Scientist: The target is an endonuclease domain-containing protein from Undibacterium, possibly just one domain of it: MTVFNPHHPSKVPDDLKQYAREMRQNMPDAEQLLWYLLRNRRMAGAKFRRQHPVGRYILDFYCIEKSLAIELDGGQHSEQQAYDKSRDQFLTLQGIEVLRFWNNQMLSETESVLEMIYAKVTR

The starting binder is a nanobody: QVQLQESGGGLVQAGGSLRLSCAASGSSIKKRNITWYRQAPGKQREWVATMIGSLFTLYASSVEGRFTLSRDNAKNTVYLQMNSLKPEDTAVYYCNLYAGDGQYWGQGTQVTVSS

Backbone model:
Amino acid sequence: MTVFNPHHPSKVPDDLKQYAREMRQNMPDAEQLLWYLLRNRRMAGAKFRRQHPVGRYILDFYCIEKSLAIELDGGQHSEQQAYDKSRDQFLTLQGIEVLRFWNNQMLSETESVLEMIYAKVTR
Amino acid sequence: QVQLQESGGGLVQAGGSLRLSCAASGSSIKKRNITWYRQAPGKQREWVATMIGSLFTLYASSVEGRFTLSRDNAKNTVYLQMNSLKPEDTAVYYCNLYAGDGQYWGQGTQVTVSS
């Protein structure tokens, strides 16, 4: 199993090469890119699950072992902020830490996003 | 603001090589993702390659093994080395950066590969 470590970069995994072959004429989907980088325990051996339900909420990516959720956001409105507060309070009560990134941040600064996730996973 | 300027295009015989440059100003390219697209007349824009920070580069299957992306942080410039060029590589090549307020594009540089 390949373990991602930004201090010791690994070879490009074969299934990430397949993701590139399936790319369309536009920017890759940020959620799909992050999934290919997290799957198969690539982030320091941590197991991330995609679209994981917790209560009435669904988490973009969730590592049960670390009680860590990763969320990708495209934008917010005032009603979205109220929903986000209720969601955050619920997740905090469950002992779940949430790390959030914007979609454009994921697509433009992928290495920095991965470094932040790595730091959380390896604490 | 980020500005991107492509250069290095031109006319080349099939089997030849060109190196394209994408010079950035207004922000450092260090550890940033940079993407090359190309567009031939009458066709949709086609993804060519994306540099994922300093970690690795992804290539379209049509160019893998022939094209190589590299980065020179001191010059704030990304290079696309294009080898074994084919007539079907003929296109305007654009570099692209996706940032917080939208995408930034260069003006494009024409590559023409004759048979």

Where do they meet?

Colleague: Structures and binding outcomes here are all computed, not measured. Numbering runs sequentially along each chain, without an antibody scheme.

In the binder's CDR1 loop, Lys31 and Arg32 form salt bridges with target Glu115 and Glu109, while Asn33 hydrogen-bonds to target Leu107, Ser108 and Thr110. CDR2 covers a hydrophobic target patch including Phe4, Leu16, Ala20 and Leu37. CDR3 rests against target Asn104 and Leu107, and the framework meets the target between Ala20 and Met27.

Scientist: With that as the template, what do Tyr98Ala and Ala99Ile do in CDR3?

Colleague: Predicted binding is improved, and this variant becomes the template. The bulky tyrosine lay against target Asn104 and Leu107, whereas Ala98 only grazes target Ser108 and Glu109. Position 99 trades a faint contact with target Asn104 for one with Glu109. The binder shifts, perhaps settling better without the ring, but neither mutation is tested alone.

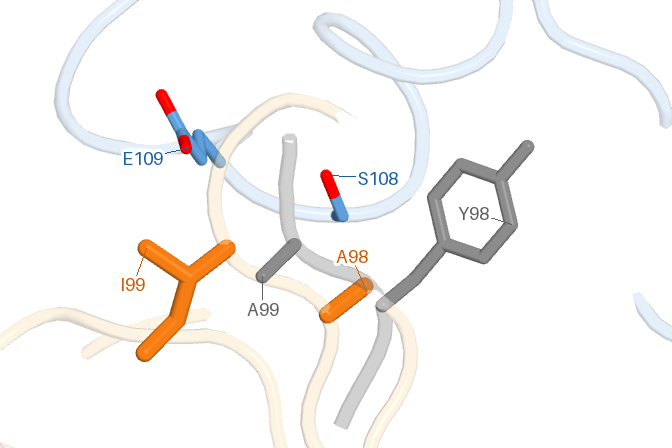
Tyr98Ala and Ala99Ile near target Ser108 and Glu109, with the old binder overlaid on the new pose, old side chains gray, new ones orange and target residues blue. Throughout, dashed lines are the polar contacts of just the one model drawn; only those that persist from model to model count as bonds in the text.

Scientist: What about Lys31Arg in CDR1 with Leu58Phe in CDR2?

Colleague: The pair is predicted to be very harmful. Lys31 paired with target Glu115, and Leu58 sat against target Ala20 and Pro28. The variant has no reliable placement, so its contacts are unknown. Arginine keeps the charge, making the added bulk at 58 the likelier problem.

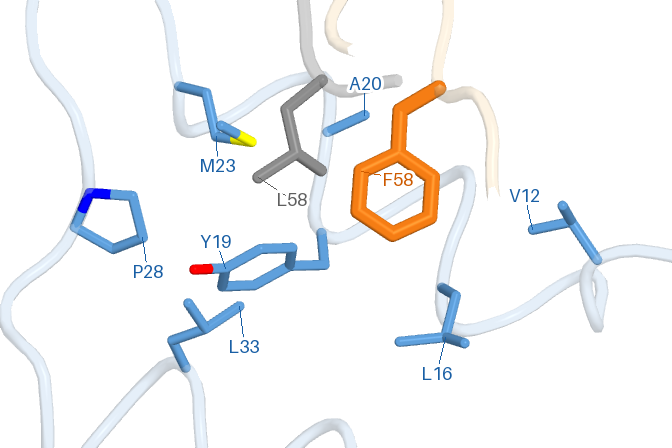
Leu58Phe among target residues including Ala20, Pro28 and Leu33.

Scientist: And Lys31Arg with Gly53Ala in CDR2?

Colleague: Predicted binding is reduced. The salt bridge from position 31 moves from target Glu115 to Glu111, which Ala53 also presses against. CDR3 gains contacts with target Ser108, but binder Asn33 and Ser54 lose backbone hydrogen bonds, which may cost more.

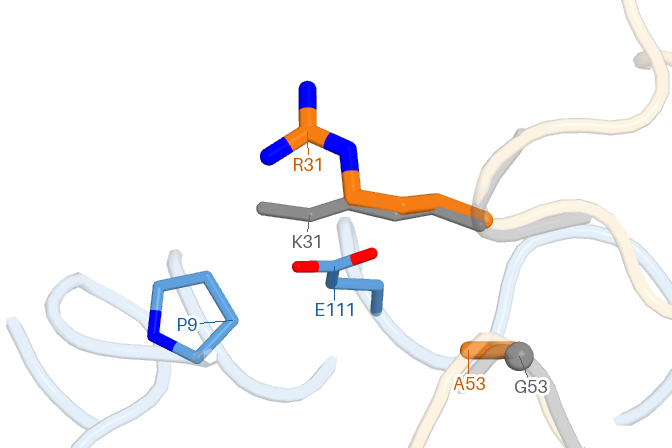
Lys31Arg and Gly53Ala near target Pro9 and Glu111, with the old binder overlaid on the new pose.

Scientist: How do Phe56Ala and Thr57Ser fare in CDR2?

Colleague: They are predicted to be harmful. Phe56 reached target Val12, Leu16 and Leu37, while alanine reaches only Leu16. Ser57 merely brushes target Ala20, probably too little to replace the lost hydrophobic contact.

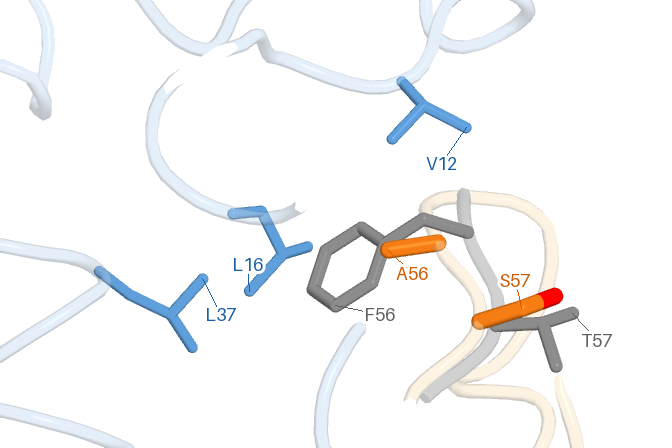
Phe56Ala and Thr57Ser with target Val12, Leu16 and Leu37.

Scientist: What does Leu55Ile do in the same loop?

Colleague: It reduces predicted binding. Both isomers lie against target Phe4 and Glu111, so the contacts don't explain the loss. Isoleucine branches nearer the backbone and may fit less comfortably.

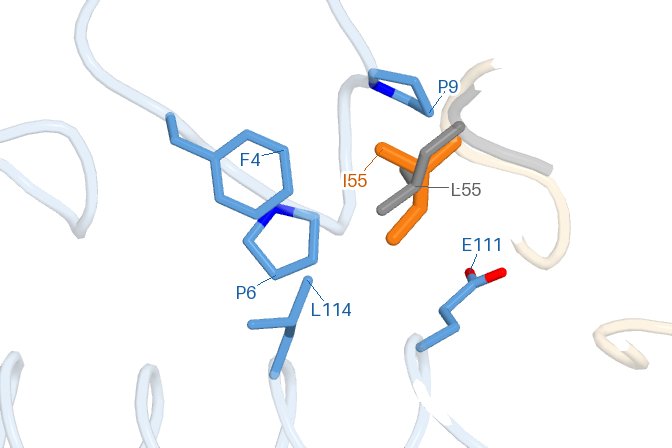
Leu55Ile near target Phe4, Glu111 and Leu114.

Scientist: And Leu58Phe alone?

Colleague: Predicted binding is greatly reduced. Leucine fitted against target Ala20 and Pro28, but with phenylalanine the binder cannot be placed with confidence. In this template, the ring may lack room.

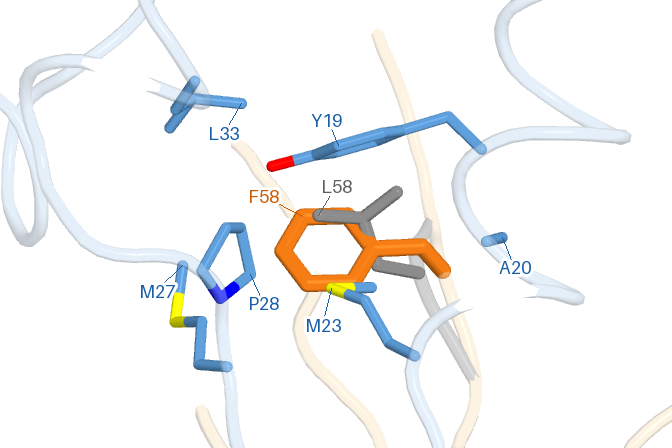
Leu58Phe overlaid on the earlier pose, near target Ala20, Met27 and Pro28.

Scientist: Suppose Phe56Tyr and Tyr59Arg in CDR2 accompany Gly100Ala and Asp101Gly in CDR3?

Colleague: That combination is predicted to be harmful. The binder shifts, and Tyr56 adds target Lys11 and Pro13 to the old ring's contacts. However, position 100 loses its backbone hydrogen bond to target Glu109, and positions 59 and 101 lose their faint contacts. No single mutation can be blamed.

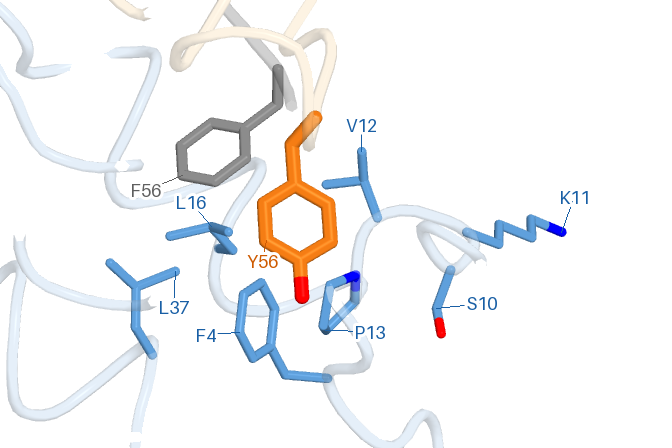
Phe56Tyr with target Lys11, Val12, Pro13, Leu16 and Leu37.

Scientist: What happens with Lys31Asn and Arg32Lys in CDR1?

Colleague: Predicted binding is sharply reduced, and no dependable pose emerges. The original residues paired with target Glu115 and Glu109. Asparagine removes one positive charge and lysine shortens the reach of the other, plausibly a poorer match for this acidic surface.

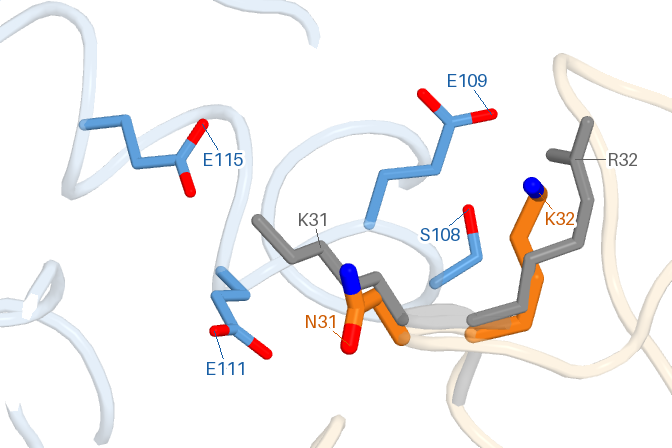
Lys31Asn and Arg32Lys near target Glu109, Glu111 and Glu115.

Scientist: And next door, Asn33Leu?

Colleague: This is predicted to be very harmful, leaving the binder's position uncertain. Asn33 hydrogen-bonded to target Thr110 and the backbone of target Leu107. Leucine is similar in size, but its side chain cannot make those bonds, which suggests that polarity matters here.

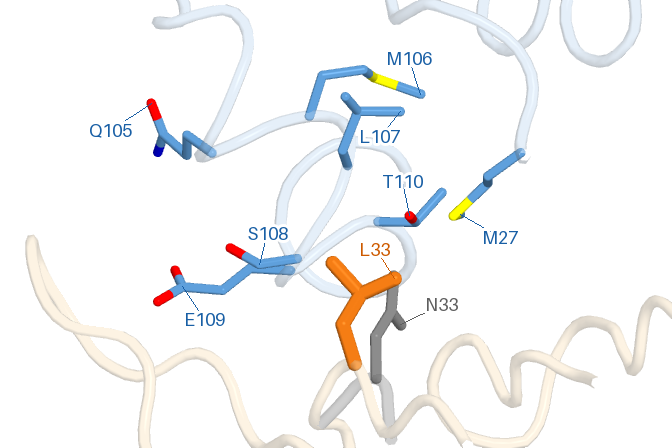
Asn33Leu overlaid on the earlier pose, near target Leu107, Ser108 and Thr110.

Scientist: What about Gly102Thr in CDR3?

Colleague: It is predicted to be harmless, with binding about unchanged. Neither residue makes lasting contact with the target. The template keeps glycine.

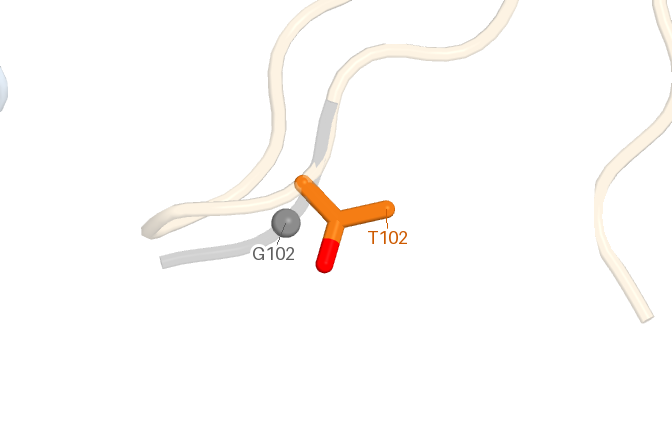
Gly102Thr, with no target residue close enough to draw.

Scientist: How do Leu55Lys and Leu58Ile do in CDR2?

Colleague: Predicted binding is much reduced, with no trustworthy pose. Leu55 leaned on target Phe4 and Glu111, and Leu58 on target Ala20 and Pro28. A charge beside that aromatic ring could be responsible, as could the altered branching at 58.

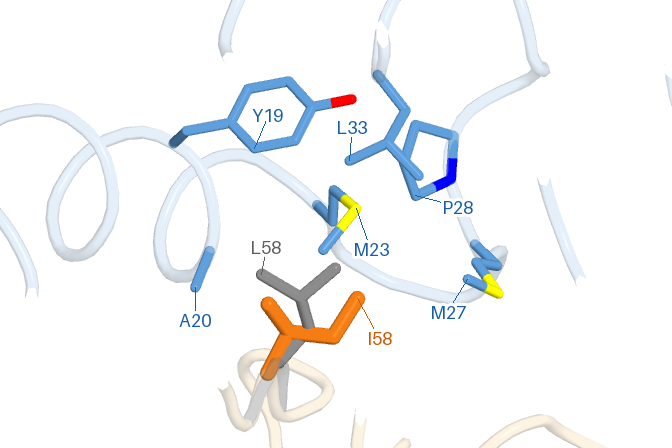
Leu58Ile overlaid on the earlier pose, near target Ala20 and Pro28.

Scientist: What of Arg32Glu, Thr50Arg, Leu58Ile and Asp101Pro, across all three loops?

Colleague: Together they are predicted to be very harmful, and the complex is too uncertain to read. Glu32 may repel target Glu109, the old arginine's partner. Arg50 puts a long, charged side chain where threonine met target Met27. Ile58 changes a packing shape, and proline restricts CDR3. These effects cannot be separated.

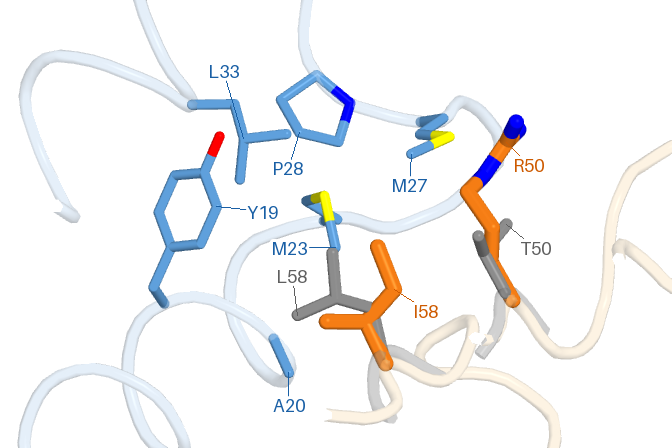
Leu58Ile and Thr50Arg overlaid on the earlier pose, near target Ala20, Met27 and Pro28.

Scientist: And Leu55Asn by itself?

Colleague: It greatly reduces predicted binding, and the binder finds no convincing placement. Leucine lay against target Phe4 and Glu111, and a polar amide is probably a poor partner for that ring.

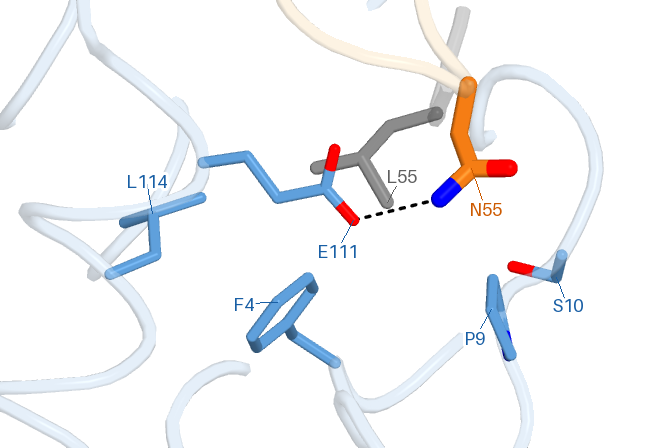
Leu55Asn near target Phe4, Glu111 and Leu114.

Scientist: What does Tyr59Asn do at the end of CDR2?

Colleague: It is predicted to be helpful and joins the template. Tyrosine only skimmed target Ala20, and asparagine skims target Ala20 and Arg24. The gains appear elsewhere: binder Lys31, Trp47 and Leu58 now pack against target Glu115, Arg24 and Tyr19, respectively. Removing a little-used ring may let the surfaces sit closer.

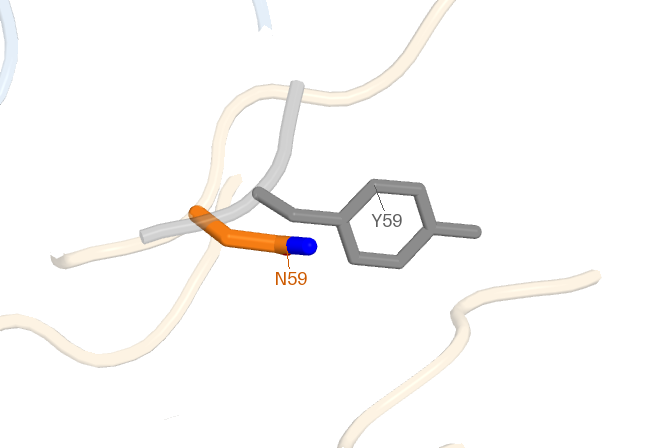
Tyr59Asn, with no target residue near enough to draw.

Scientist: How does Leu55Ile fare on this template?

Colleague: Predicted binding is reduced again. Contacts with target Phe4 and Glu111 persist, but binder Lys31 stops packing against target Glu115. The same outcome on two templates suggests that leucine's shape matters.

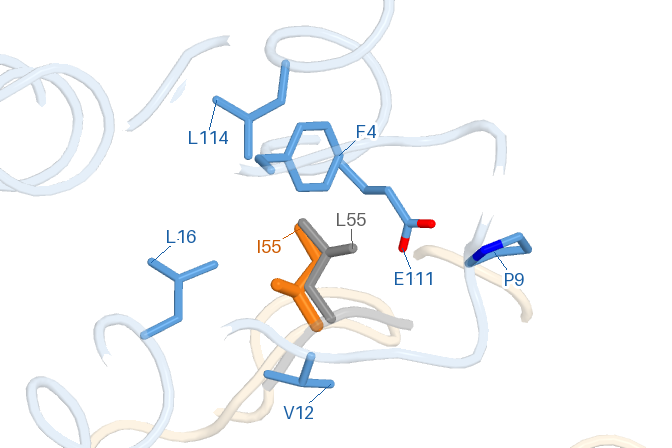
Leu55Ile among target Phe4, Leu16, Glu111 and Leu114.

Scientist: What about Lys31Asn with Ile52Val, Phe56Leu and Leu58Ile?

Colleague: The set is predicted to be very harmful, with no credible pose. Asn31 lacks the charge that paired with target Glu115. In CDR2, the side chains that met target Thr110, Leu16 and Leu37 shrink, and the one against target Tyr19, Ala20, Met27 and Pro28 changes shape. Any of these could contribute.

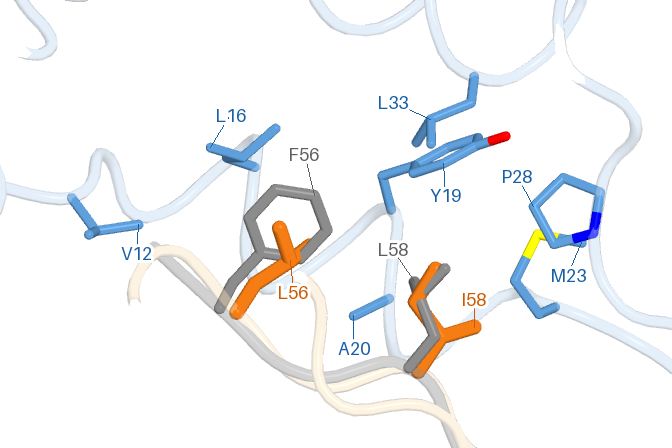
Leu58Ile and Phe56Leu near target Leu16, Tyr19, Ala20 and Pro28.

Scientist: And Lys31Arg with Gly53Ala, Phe56Ala and Leu58Phe?

Colleague: Predicted binding is improved, and all four are kept. Arg31 forms salt bridges with both target Glu111 and Glu115, while Ala53, like the glycine, hardly reaches Glu111. Position 56 leaves target Leu16 and Leu37 for Tyr36. Position 58 keeps target Pro28 but exchanges Tyr19, Ala20 and Met27 for Leu33 and Tyr36. Binder Ile52 also gains target Leu33, although binder Asn33 and Ser54 lose backbone hydrogen bonds.

Each of these mutations appears earlier in a variant predicted to be harmful. Perhaps shrinking position 56 makes room for a ring at 58, but no variant isolates that pair.

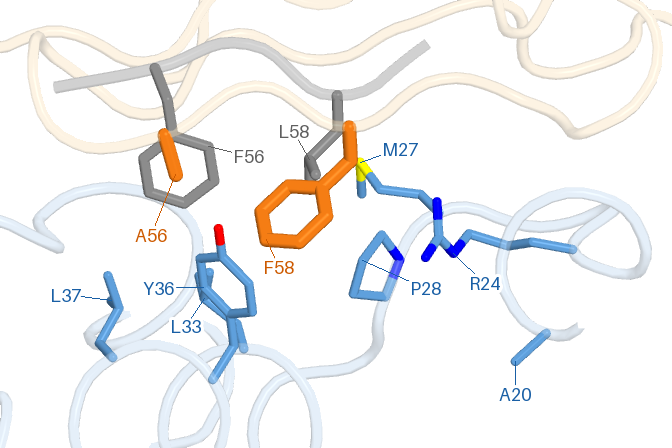
Leu58Phe and Phe56Ala with target Pro28, Leu33, Tyr36 and Leu37.

Scientist: Which design is best overall?

Colleague: That one, carrying Lys31Arg, Gly53Ala, Phe56Ala, Leu58Phe, Tyr59Asn, Tyr98Ala and Ala99Ile. Its predicted binding is greatly improved over the start, with moderate confidence in the modelled interface. Its sequence is: QVQLQESGGGLVQAGGSLRLSCAASGSSIKRRNITWYRQAPGKQREWVATMIASLATFNASSVEGRFTLSRDNAKNTVYLQMNSLKPEDTAVYYCNLAIGDGQYWGQGTQVTVSS

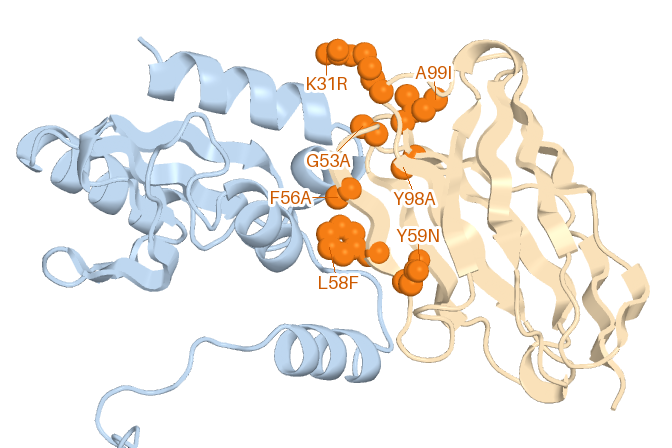
The whole final complex, with the target pale blue, the binder pale orange and side chains that differ from the start as orange spheres.

Scientist: So what does this target want from a binder?

Colleague: The predictions favor positive side chains at binder positions 31 and 32, facing target Glu109, Glu111 and Glu115, and a hydrogen-bonding asparagine at 33. They also favor hydrophobic packing, with binder Trp47 along target Arg24 to Pro28, and binder Ile52 and Phe58 around target Leu33. Binder Thr50 rests on target Met27, and leucine is the best residue tried at 55. Smaller residues suit the binder's former tyrosine sites: asparagine at 59 and, alongside Ile99, alanine at 98.

They argue against losing CDR1's positive charge, placing leucine at 33, or using a polar residue or isoleucine at 55. Every variant with Ile58 fares poorly too, though always with other mutations. Positions 56 and 58 are best considered together, since the predictions favor phenylalanine at 58 only in the combination that includes a small residue at 56.